# Designing a nanobody against enamine/imine deaminase

The target is enamine/imine deaminase, or possibly one domain of it: MKPISTKNAPAAVGPYSQAVLVKDTLYVSGQIPFVPETMTLVSDSIKDQTRQSLNNILAIVEEAGMKKENIIKCGVFMQDLGMFKDMNEVYAEFFGNHKPARFAVEVRRLPLDVLVEIDAIVVK

The starting binder is a nanobody of 123 residues: EVQLVESGGGLVQPGGSLTLSCAASGFTYDIVYSAWYRQAPGKKRELVAGIDSSGYAIYMDSVKGRFTISRDNAKNSVYLQMNSLRAEDTAVYYCATYYRTRYGGRRGTSLLWGQGTLVTVSS

Predicted complex (target, then binder):
């Protein structure tokens, strides 16, 4: 098991890794929409937050030597499914023709009361 | 209108201590995350420490073990205890607070910044 870390995604500031690599499979921790350089929330917009969380995942994926197309599953945790259409618009734009497995759920609360948190499973 | 007021900055010798305070006023909403940032001359603003509503705290490596962030929810206040101060800790320190808002029955989070308090660590 190999921990993966990059400065291009928010630093892991607790008892976890940004991701762990086992053989050809990368397990990416849930990404809240913090800007890595400042460790601040990108904005209060669900579209900006979705984009930032996905970009944080991608930075970690690239650090592990993998690509966006290697992402096989995403978990999308949302504060309010009433924002699903806007989230999904950015998600579709991000992945283009690539369609990983996905779930999307509404949760009672996310860390720092962000609107969205996204995790990923990535296979080379 | 909501406001953040920092206090506790000043001149201190290396190895000394200061406590910064950040008081929020005018809030009718819950504070969900607060943080201290600092900006040294010629540098970009950087995170120092943050704390969420449950008391879970994060620290950048440069201050871990020396600084402690805490909050008093009854007073809507956040504190930064700074020990073992070094010259490189000299900066303007800013309080930032994320608070819960509502829009059409939906929750949201907004960010508010204080005006800053100067900390100078010098012999």
């Amino acid at each position: 098991m190999k921990p993966i870390s990059t400065k291009n995604a928010p630093a892991a500031v607790g008892p976890y890794s940004q991701a762990v690599l086992v053989k050809d499979t990368l397990y990416v921790s849930g990404q809240i929409p913090f800007v890595p350089e400042t460790m601040t929330l990108v904005s209060d917009s669900i579209k900006d937050q979705t984009r930032q969380s996905l970009n944080n995942i991608l930075a970690i994926v690239e650090e592990a030597g993998m690509k966006k197309e290697n992402i096989i599953k995403c978990g999308v945790f949302m504060q309010d499914l009433g924002m699903f259409k806007d989230m999904n618009e950015v998600y579709a734009e991000f992945f283009g023709n690539h369609k990983p497995a996905r779930f999307a759920v509404e949760v009672r609360r996310l860390p720092l009361d962000v609107l969205v948190e996204i995790d990923a499973i990535v296979v080379k | 209108e909501v406001q953040l007021v920092e206090s506790g900055g000043g001149l201190v010798q290396p190895g000394g201590s200061l406590t910064l305070s950040c008081a929020a006023s005018g809030f009718t909403y819950d504070i969900v995350y607060s943080a201290w940032y600092r900006q040294a001359p010629g540098k970009k603003r950087e995170l120092v420490a943050g704390i969420d509503s449950s008391g879970y705290a994060i620290y950048m490596d440069s201050v871990k073990g020396r600084f402690t962030i805490s909050r008093d929810n009854a007073k809507n206040s956040v504190y930064l205890q700074m020990n073992s101060l070094r010259a490189e800790d000299t900066a303007v320190y800013y309080c930032a607070t994320y608070y819960r808002t509502r829009y059409g029955g939906r929750r949201g989070t907004s960010l508010l910044w204080g005006q800053g308090t100067l900390v100078t660590v010098s012999s």

The site is built from target loops. It takes in Lys7, the stretch from Ala11 to Pro15, Phe34, the stretch from Glu37 to Leu41, and Gln79, Arg109, Leu112 and Asp113. Residues are numbered sequentially along each chain, so positions in the nanobody's binding loops (CDR1, CDR2 and CDR3) do not follow an antibody numbering scheme.

All structures and binding outcomes here come from computation, and none has been measured. Each design mutates the baseline, meaning the best design so far, and is compared with it.

1. What does Arg106Lys do in the binder's CDR3? Predicted affinity is about the same, and the starting sequence remains the baseline. The mutation keeps a positive charge on a long, flexible side chain. Neither version can be placed reliably on the target, so there are no contacts to compare.

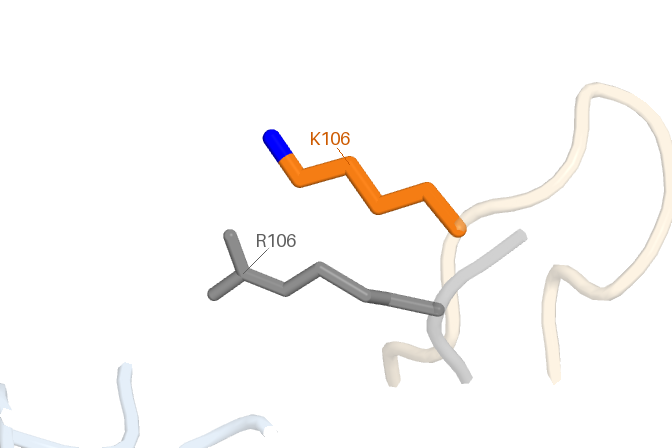
Arg106Lys is shown on overlaid binders, with the old side chain gray and the new one orange; target residues, blue in these close-ups, are too distant to appear here. The close-ups each come from a single predicted structure, whose polar contacts are dashed; a bond that most other predictions lack is treated as absent in the text.

2. How does Asp52Leu in CDR2 fare? It is predicted to bind worse and is dropped. A small acidic side chain gives way to a larger hydrophobic one, but the binder has no dependable position before or after, so the structures cannot say why this hurts.

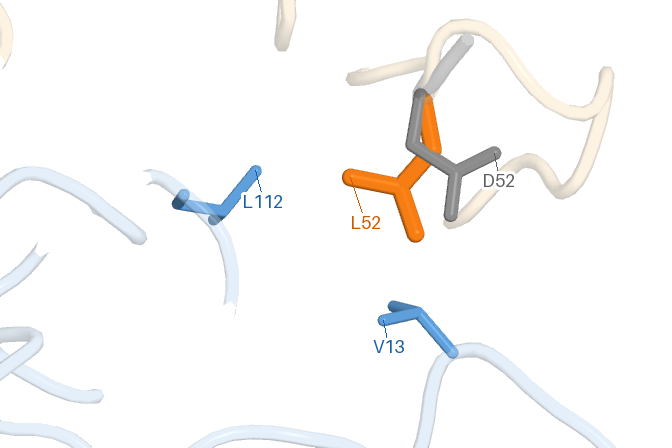
Asp52Leu is shown on overlaid binders, with target Val13 and Leu112.

3. What happens with Tyr33Trp in CDR1? Predicted binding is stronger, and this design becomes the baseline. The binder now takes up a credible position on the target, with Trp33 resting against target Met39. Tryptophan offers a broader nonpolar face than tyrosine, and methionine's flexible, sulfur-containing side chain fits well against aromatic rings. That pairing may be what settles the binder in place.

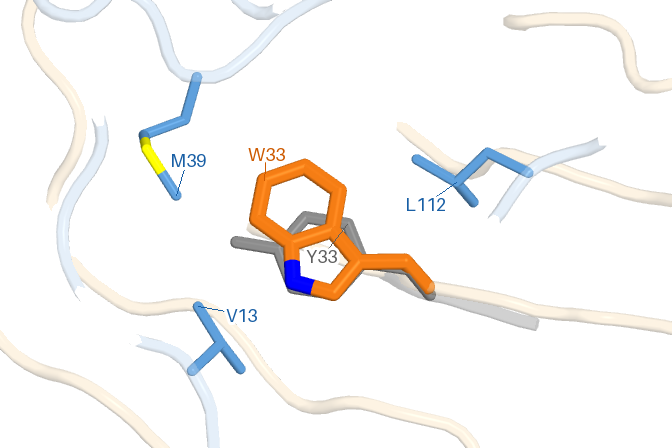
Tyr33Trp is shown on overlaid binders, with target Val13, Met39 and Leu112.

4. What about the neighboring mutation, Val32Met? Predicted affinity is higher, so Met32 joins Trp33 in the baseline. Both valine and methionine touch target Leu112, though the longer methionine may mold to it more closely. Elsewhere, binder Tyr98 gains contact with target Leu41, while binder Tyr37 stops packing against target Thr38. The benefit could therefore come partly from a small adjustment of the wider interface.

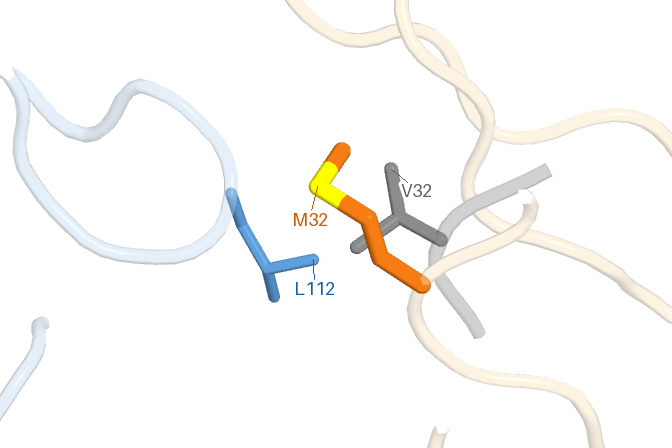
Val32Met appears beside target Leu112.

5. Does Arg106Leu in CDR3 make a difference? Predicted binding is essentially unchanged, and the baseline stays. Arg106 forms a hydrogen bond to the backbone of target Gln79, whereas leucine finds no lasting partner. Binder Thr109 also gains packing against target Asp113. Either the lost hydrogen bond is worth little or the new contact offsets it.

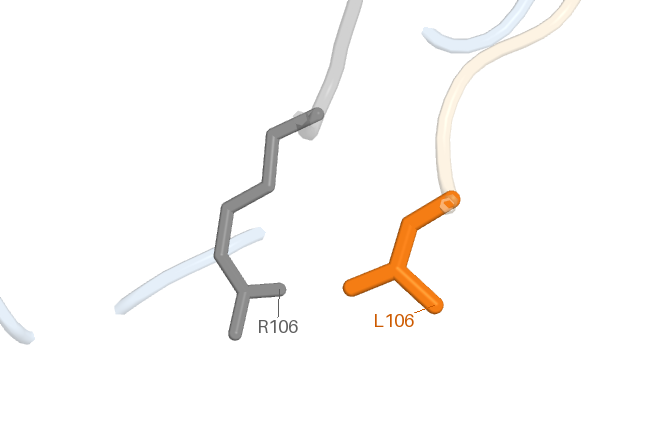
Arg106Leu is shown on overlaid binders, with no target residue near enough to draw.

6. What comes of pairing Arg100Lys with Arg106Asn in CDR3? The pair is predicted to impair binding and is not kept. Binder Arg100 forms a salt bridge with target Asp113 and lies against target Arg109, despite their like charges. Lysine loses the bridge and the packing but stays near that positive charge. Asn106 gives up the bond to target Gln79, and binder Ile58 loses touch with target Ala11. Since position 106 has tolerated other residues, Lys100 is the likelier cause, though it is not tested alone.

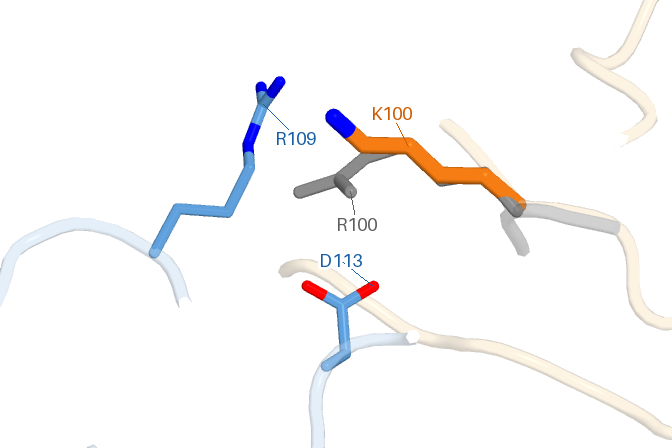
Arg100Lys appears with target Arg109 and Asp113.

7. How does the binder respond to Tyr98Asp in CDR3? Predicted affinity is far lower, and Tyr98 stays. The tyrosine nestles among target Phe34, Thr40, Leu41 and Leu112 and forms a hydrogen bond to the Leu41 backbone. With aspartate, the binder no longer has a reliable placement. A short, charged side chain probably cannot fill this largely hydrophobic patch, and burying it would mean stripping away water with little in return.

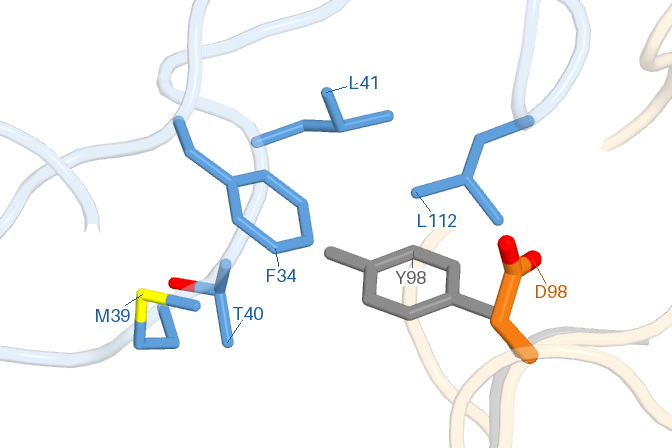
Tyr98Asp is overlaid on the baseline complex, among target Phe34, Met39, Thr40, Leu41 and Leu112.

8. What if Tyr98Asp comes together with Asp52Thr in CDR2? This design is predicted to bind far worse than the baseline and is discarded. In the baseline, Asp52 touches target Val13 and Tyr98 occupies its hydrophobic patch, but the double mutant cannot be positioned with confidence. Tyr98Asp alone is enough for a loss this large, so all we learn about Thr52 is that it does not rescue the design.

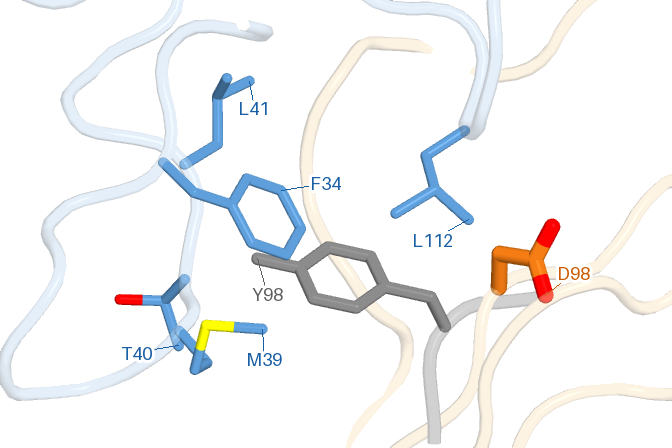
Tyr98Asp appears with target Phe34, Met39, Thr40, Leu41 and Leu112.

9. What does an aromatic ring do in CDR3 with Arg106Phe? Predicted affinity hardly moves, so arginine is retained. The hydrogen bond to the backbone of target Gln79 disappears again, and the ring makes no stable contact of its own. With lysine, leucine and phenylalanine all tolerated, position 106 seems to contribute little.

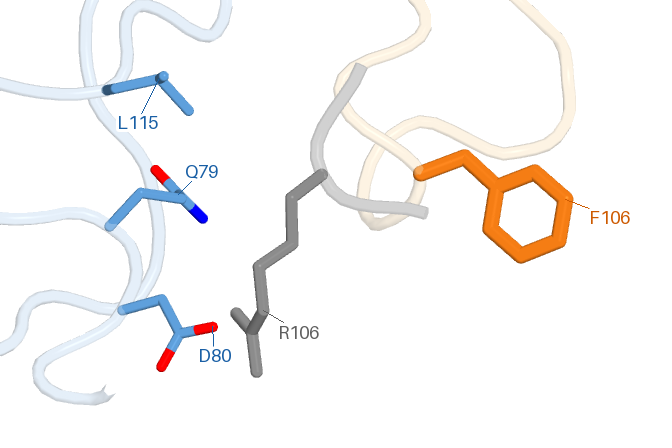
Arg106Phe appears with target Gln79, Asp80 and Leu115.

10. Where does Tyr56Leu in CDR2 lead? Predicted binding is much weaker, and the mutation is dropped. Tyr56 lies against target Val13 and Gly14, where glycine's lack of a side chain can let a flat ring approach the backbone. Leucine only grazes target Leu112, and the whole binder shifts. Binder Met32 leaves target Leu112 and binder Trp33 leaves target Val13 and Met39, both now meeting target Asp113, while binder Tyr37 forms a hydrogen bond to the Met39 backbone. The ring at 56 apparently helps hold the other residues in register.

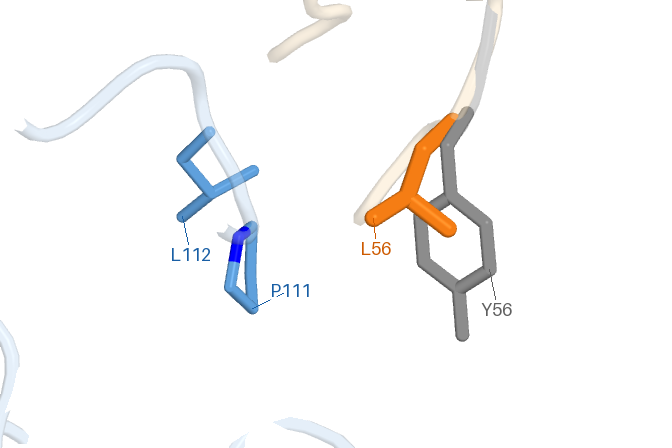
Tyr56Leu is shown on overlaid binders, with target Pro111 and Leu112.

11. What is the effect of Thr109Asp in CDR3? It is predicted to impair binding severely, so threonine stays. Thr109 sits against target Leu112 and forms hydrogen bonds to that residue's backbone and to target Asp113. With aspartate, no trustworthy binding position emerges. A plausible reason is that it replaces a hydroxyl that can donate a hydrogen bond with a negative charge, right beside the target's own aspartate.

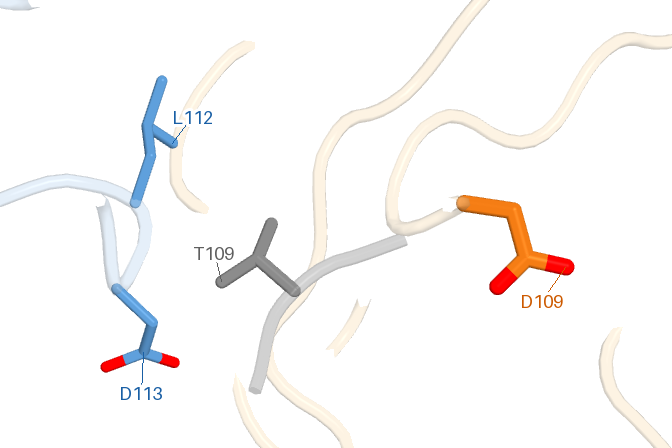
Thr109Asp is overlaid on the baseline complex, beside target Leu112 and Asp113.

12. How do Arg100His and Leu111Phe, both in CDR3, behave together? Predicted affinity is lower, and neither is carried forward. His100 only brushes target Arg109 and Leu112 and lacks arginine's salt bridge to target Asp113. Phe111 touches target Thr40, as leucine does. Binder Tyr98 loses its packing against target Thr40 and Leu41, and binder Thr109 loses its bond to the target Leu112 backbone. New contacts from binder Tyr37 to target Thr38 and from Thr109 to Asp113 apparently fail to compensate. Either mutation, or both, could be responsible.

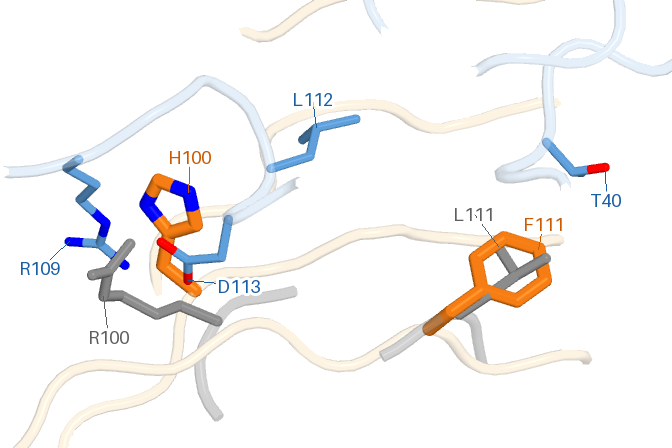
Arg100His and Leu111Phe appear with target Thr40, Arg109, Leu112 and Asp113.

13. What follows from Trp33Leu in CDR1? The design is predicted to bind much worse, and Trp33 is kept. In the baseline, tryptophan spans target Val13 and Met39, which lie on different loops. With leucine, the binder's placement becomes uncertain, as it is with the original tyrosine. Neither a hydrophobic side chain nor a smaller ring seems sufficient, which points to the size and shape of tryptophan's fused rings.

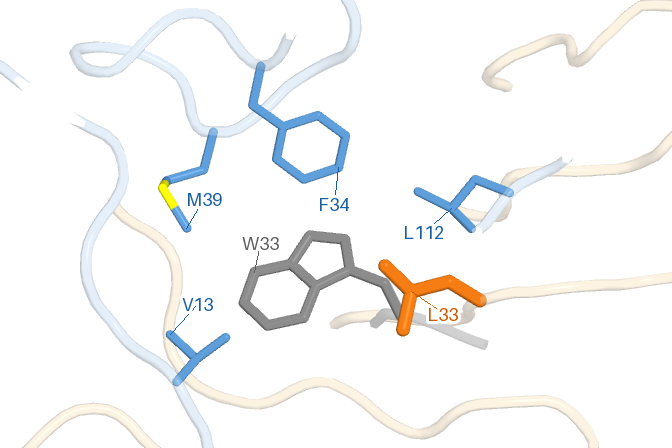
Trp33Leu appears with target Val13, Phe34, Met39 and Leu112.

14. Does Tyr103Arg in CDR3 change the picture? Predicted binding stays about level, and the baseline is unchanged. Trading an aromatic ring for a positive charge is a substantial chemical change, but neither side chain makes a persistent contact with the target, which may be why it matters so little.

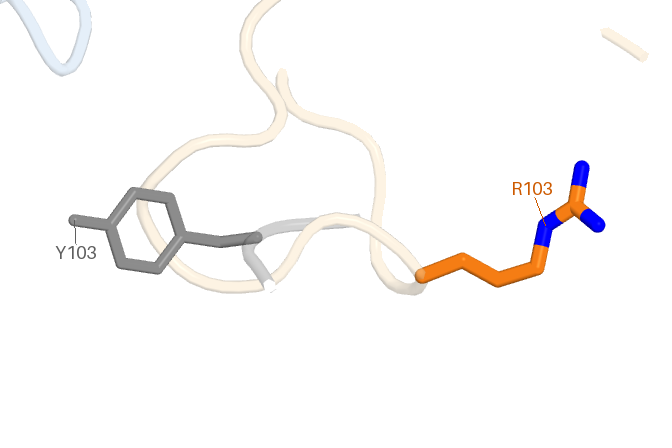
Tyr103Arg is shown on overlaid binders, with no target residue within drawing range.

15. What if Tyr103Arg is combined with Ser53Thr in CDR2? Together they are predicted to improve binding, and both enter the baseline. Neither position holds a stable contact with the target before or after, so the contacts do not explain the gain. Because Arg103 alone is neutral, Thr53 appears to matter, by itself or in combination. Its branched side chain might steady CDR2, but that is conjecture.

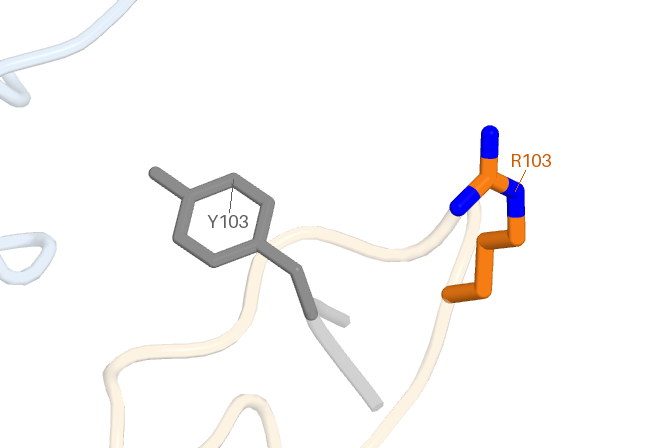
Tyr103Arg is shown for this design on overlaid binders, again with no target residue close enough to include.

16. How does Tyr29Ser in CDR1 turn out? There is no appreciable change in predicted affinity, and the mutation is not adopted. Neither the large ring nor the small serine engages the target in a lasting way. Unlike the tyrosines at 56 and 98, this one seems to lie outside the working interface.

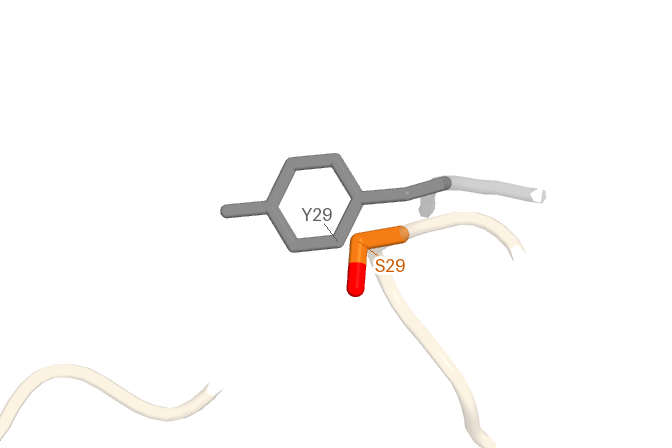
Tyr29Ser is shown, with no target residue near enough to appear.

17. What does Asp52Val do in CDR2? The design is predicted to bind about as well as the baseline, which keeps Asp52. Both side chains touch target Val13, and valine might seem the more natural partner. However, binder Trp33 loses contact with target Phe34, and binder Tyr98 and Thr109 stop packing against target Leu112, so any local gain may be canceled. Leucine's poorer result in the starting sequence also suggests that hydrophobicity alone is no advantage here.

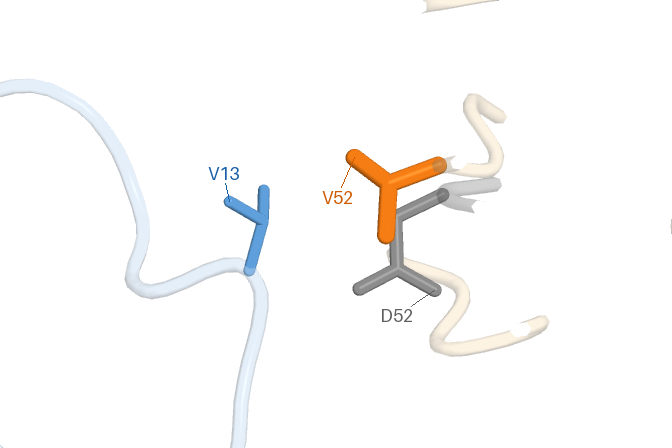
Asp52Val appears beside target Val13.

18. What happens when CDR3 carries both Arg102Tyr and Arg106Leu? Predicted binding is far weaker, and the baseline stands. Position 102 has no stable target contact with either residue, and Leu106 gives up only a glancing touch on target Gln79. Farther away, binder Trp33 loses target Phe34 and binder Tyr56 loses target Pro15. Arg106Leu is neutral on an earlier baseline, so suspicion falls on Tyr102 or the combination, perhaps through a change in loop shape. The direct contacts do not account for so large a loss.

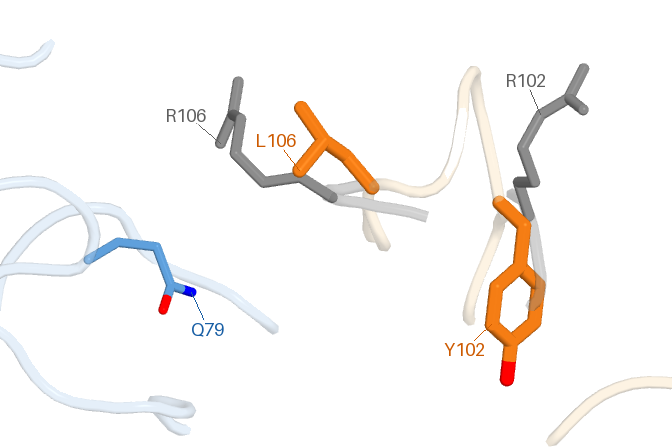
Arg102Tyr and Arg106Leu appear with target Gln79.

The best design overall is design 15, which carries Val32Met, Tyr33Trp, Ser53Thr and Tyr103Arg. It is predicted to bind far better than the starting nanobody, although confidence in its modelled interface is only moderate.

Its sequence is: EVQLVESGGGLVQPGGSLTLSCAASGFTYDIMWSAWYRQAPGKKRELVAGIDTSGYAIYMDSVKGRFTISRDNAKNSVYLQMNSLRAEDTAVYYCATYYRTRRGGRRGTSLLWGQGTLVTVSS

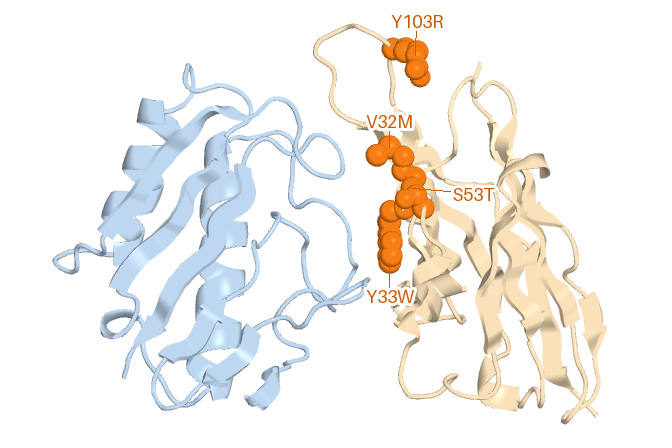
The whole complex is shown with the target pale blue, the binder pale orange and the side chains that differ from the start as orange spheres.

So what does this target want from a binder? The predictions favor large aromatic side chains laid across its hydrophobic loops. Binder Trp33 reaches target Val13, Phe34 and Met39, and forms a hydrogen bond to the Met39 backbone. Binder Tyr56 covers target Val13 to Pro15. Binder Tyr98 sits among target Phe34, Leu41 and Leu112, with a hydrogen bond to the Leu41 backbone.

Around these rings, the predictions favor a flexible hydrophobic methionine at 32 against target Leu112, and a small, neutral hydrogen-bonding threonine at 109 beside target Leu112 and Asp113. Binder Leu47, Ile58 and Leu111 add nonpolar contacts, binder Tyr37 bonds to the backbone of target Thr38, and binder Asp61 forms a salt bridge with target Lys7, though none of these is tested alone. Thr53 and Arg103 are favored as a pair, for reasons the contacts do not reveal.

Arginine is the safer choice at binder positions 100 and 102, but that evidence comes from double mutants, and in the best design Arg100 sits near target Arg109 without its earlier salt bridge. Positions 29 and 106 tolerate the single mutations tried. The changes the predictions most clearly warn against are leucine in place of the rings at 33 or 56, and a negative charge at 98 or 109, where it would face a hydrophobic patch or the target's Asp113.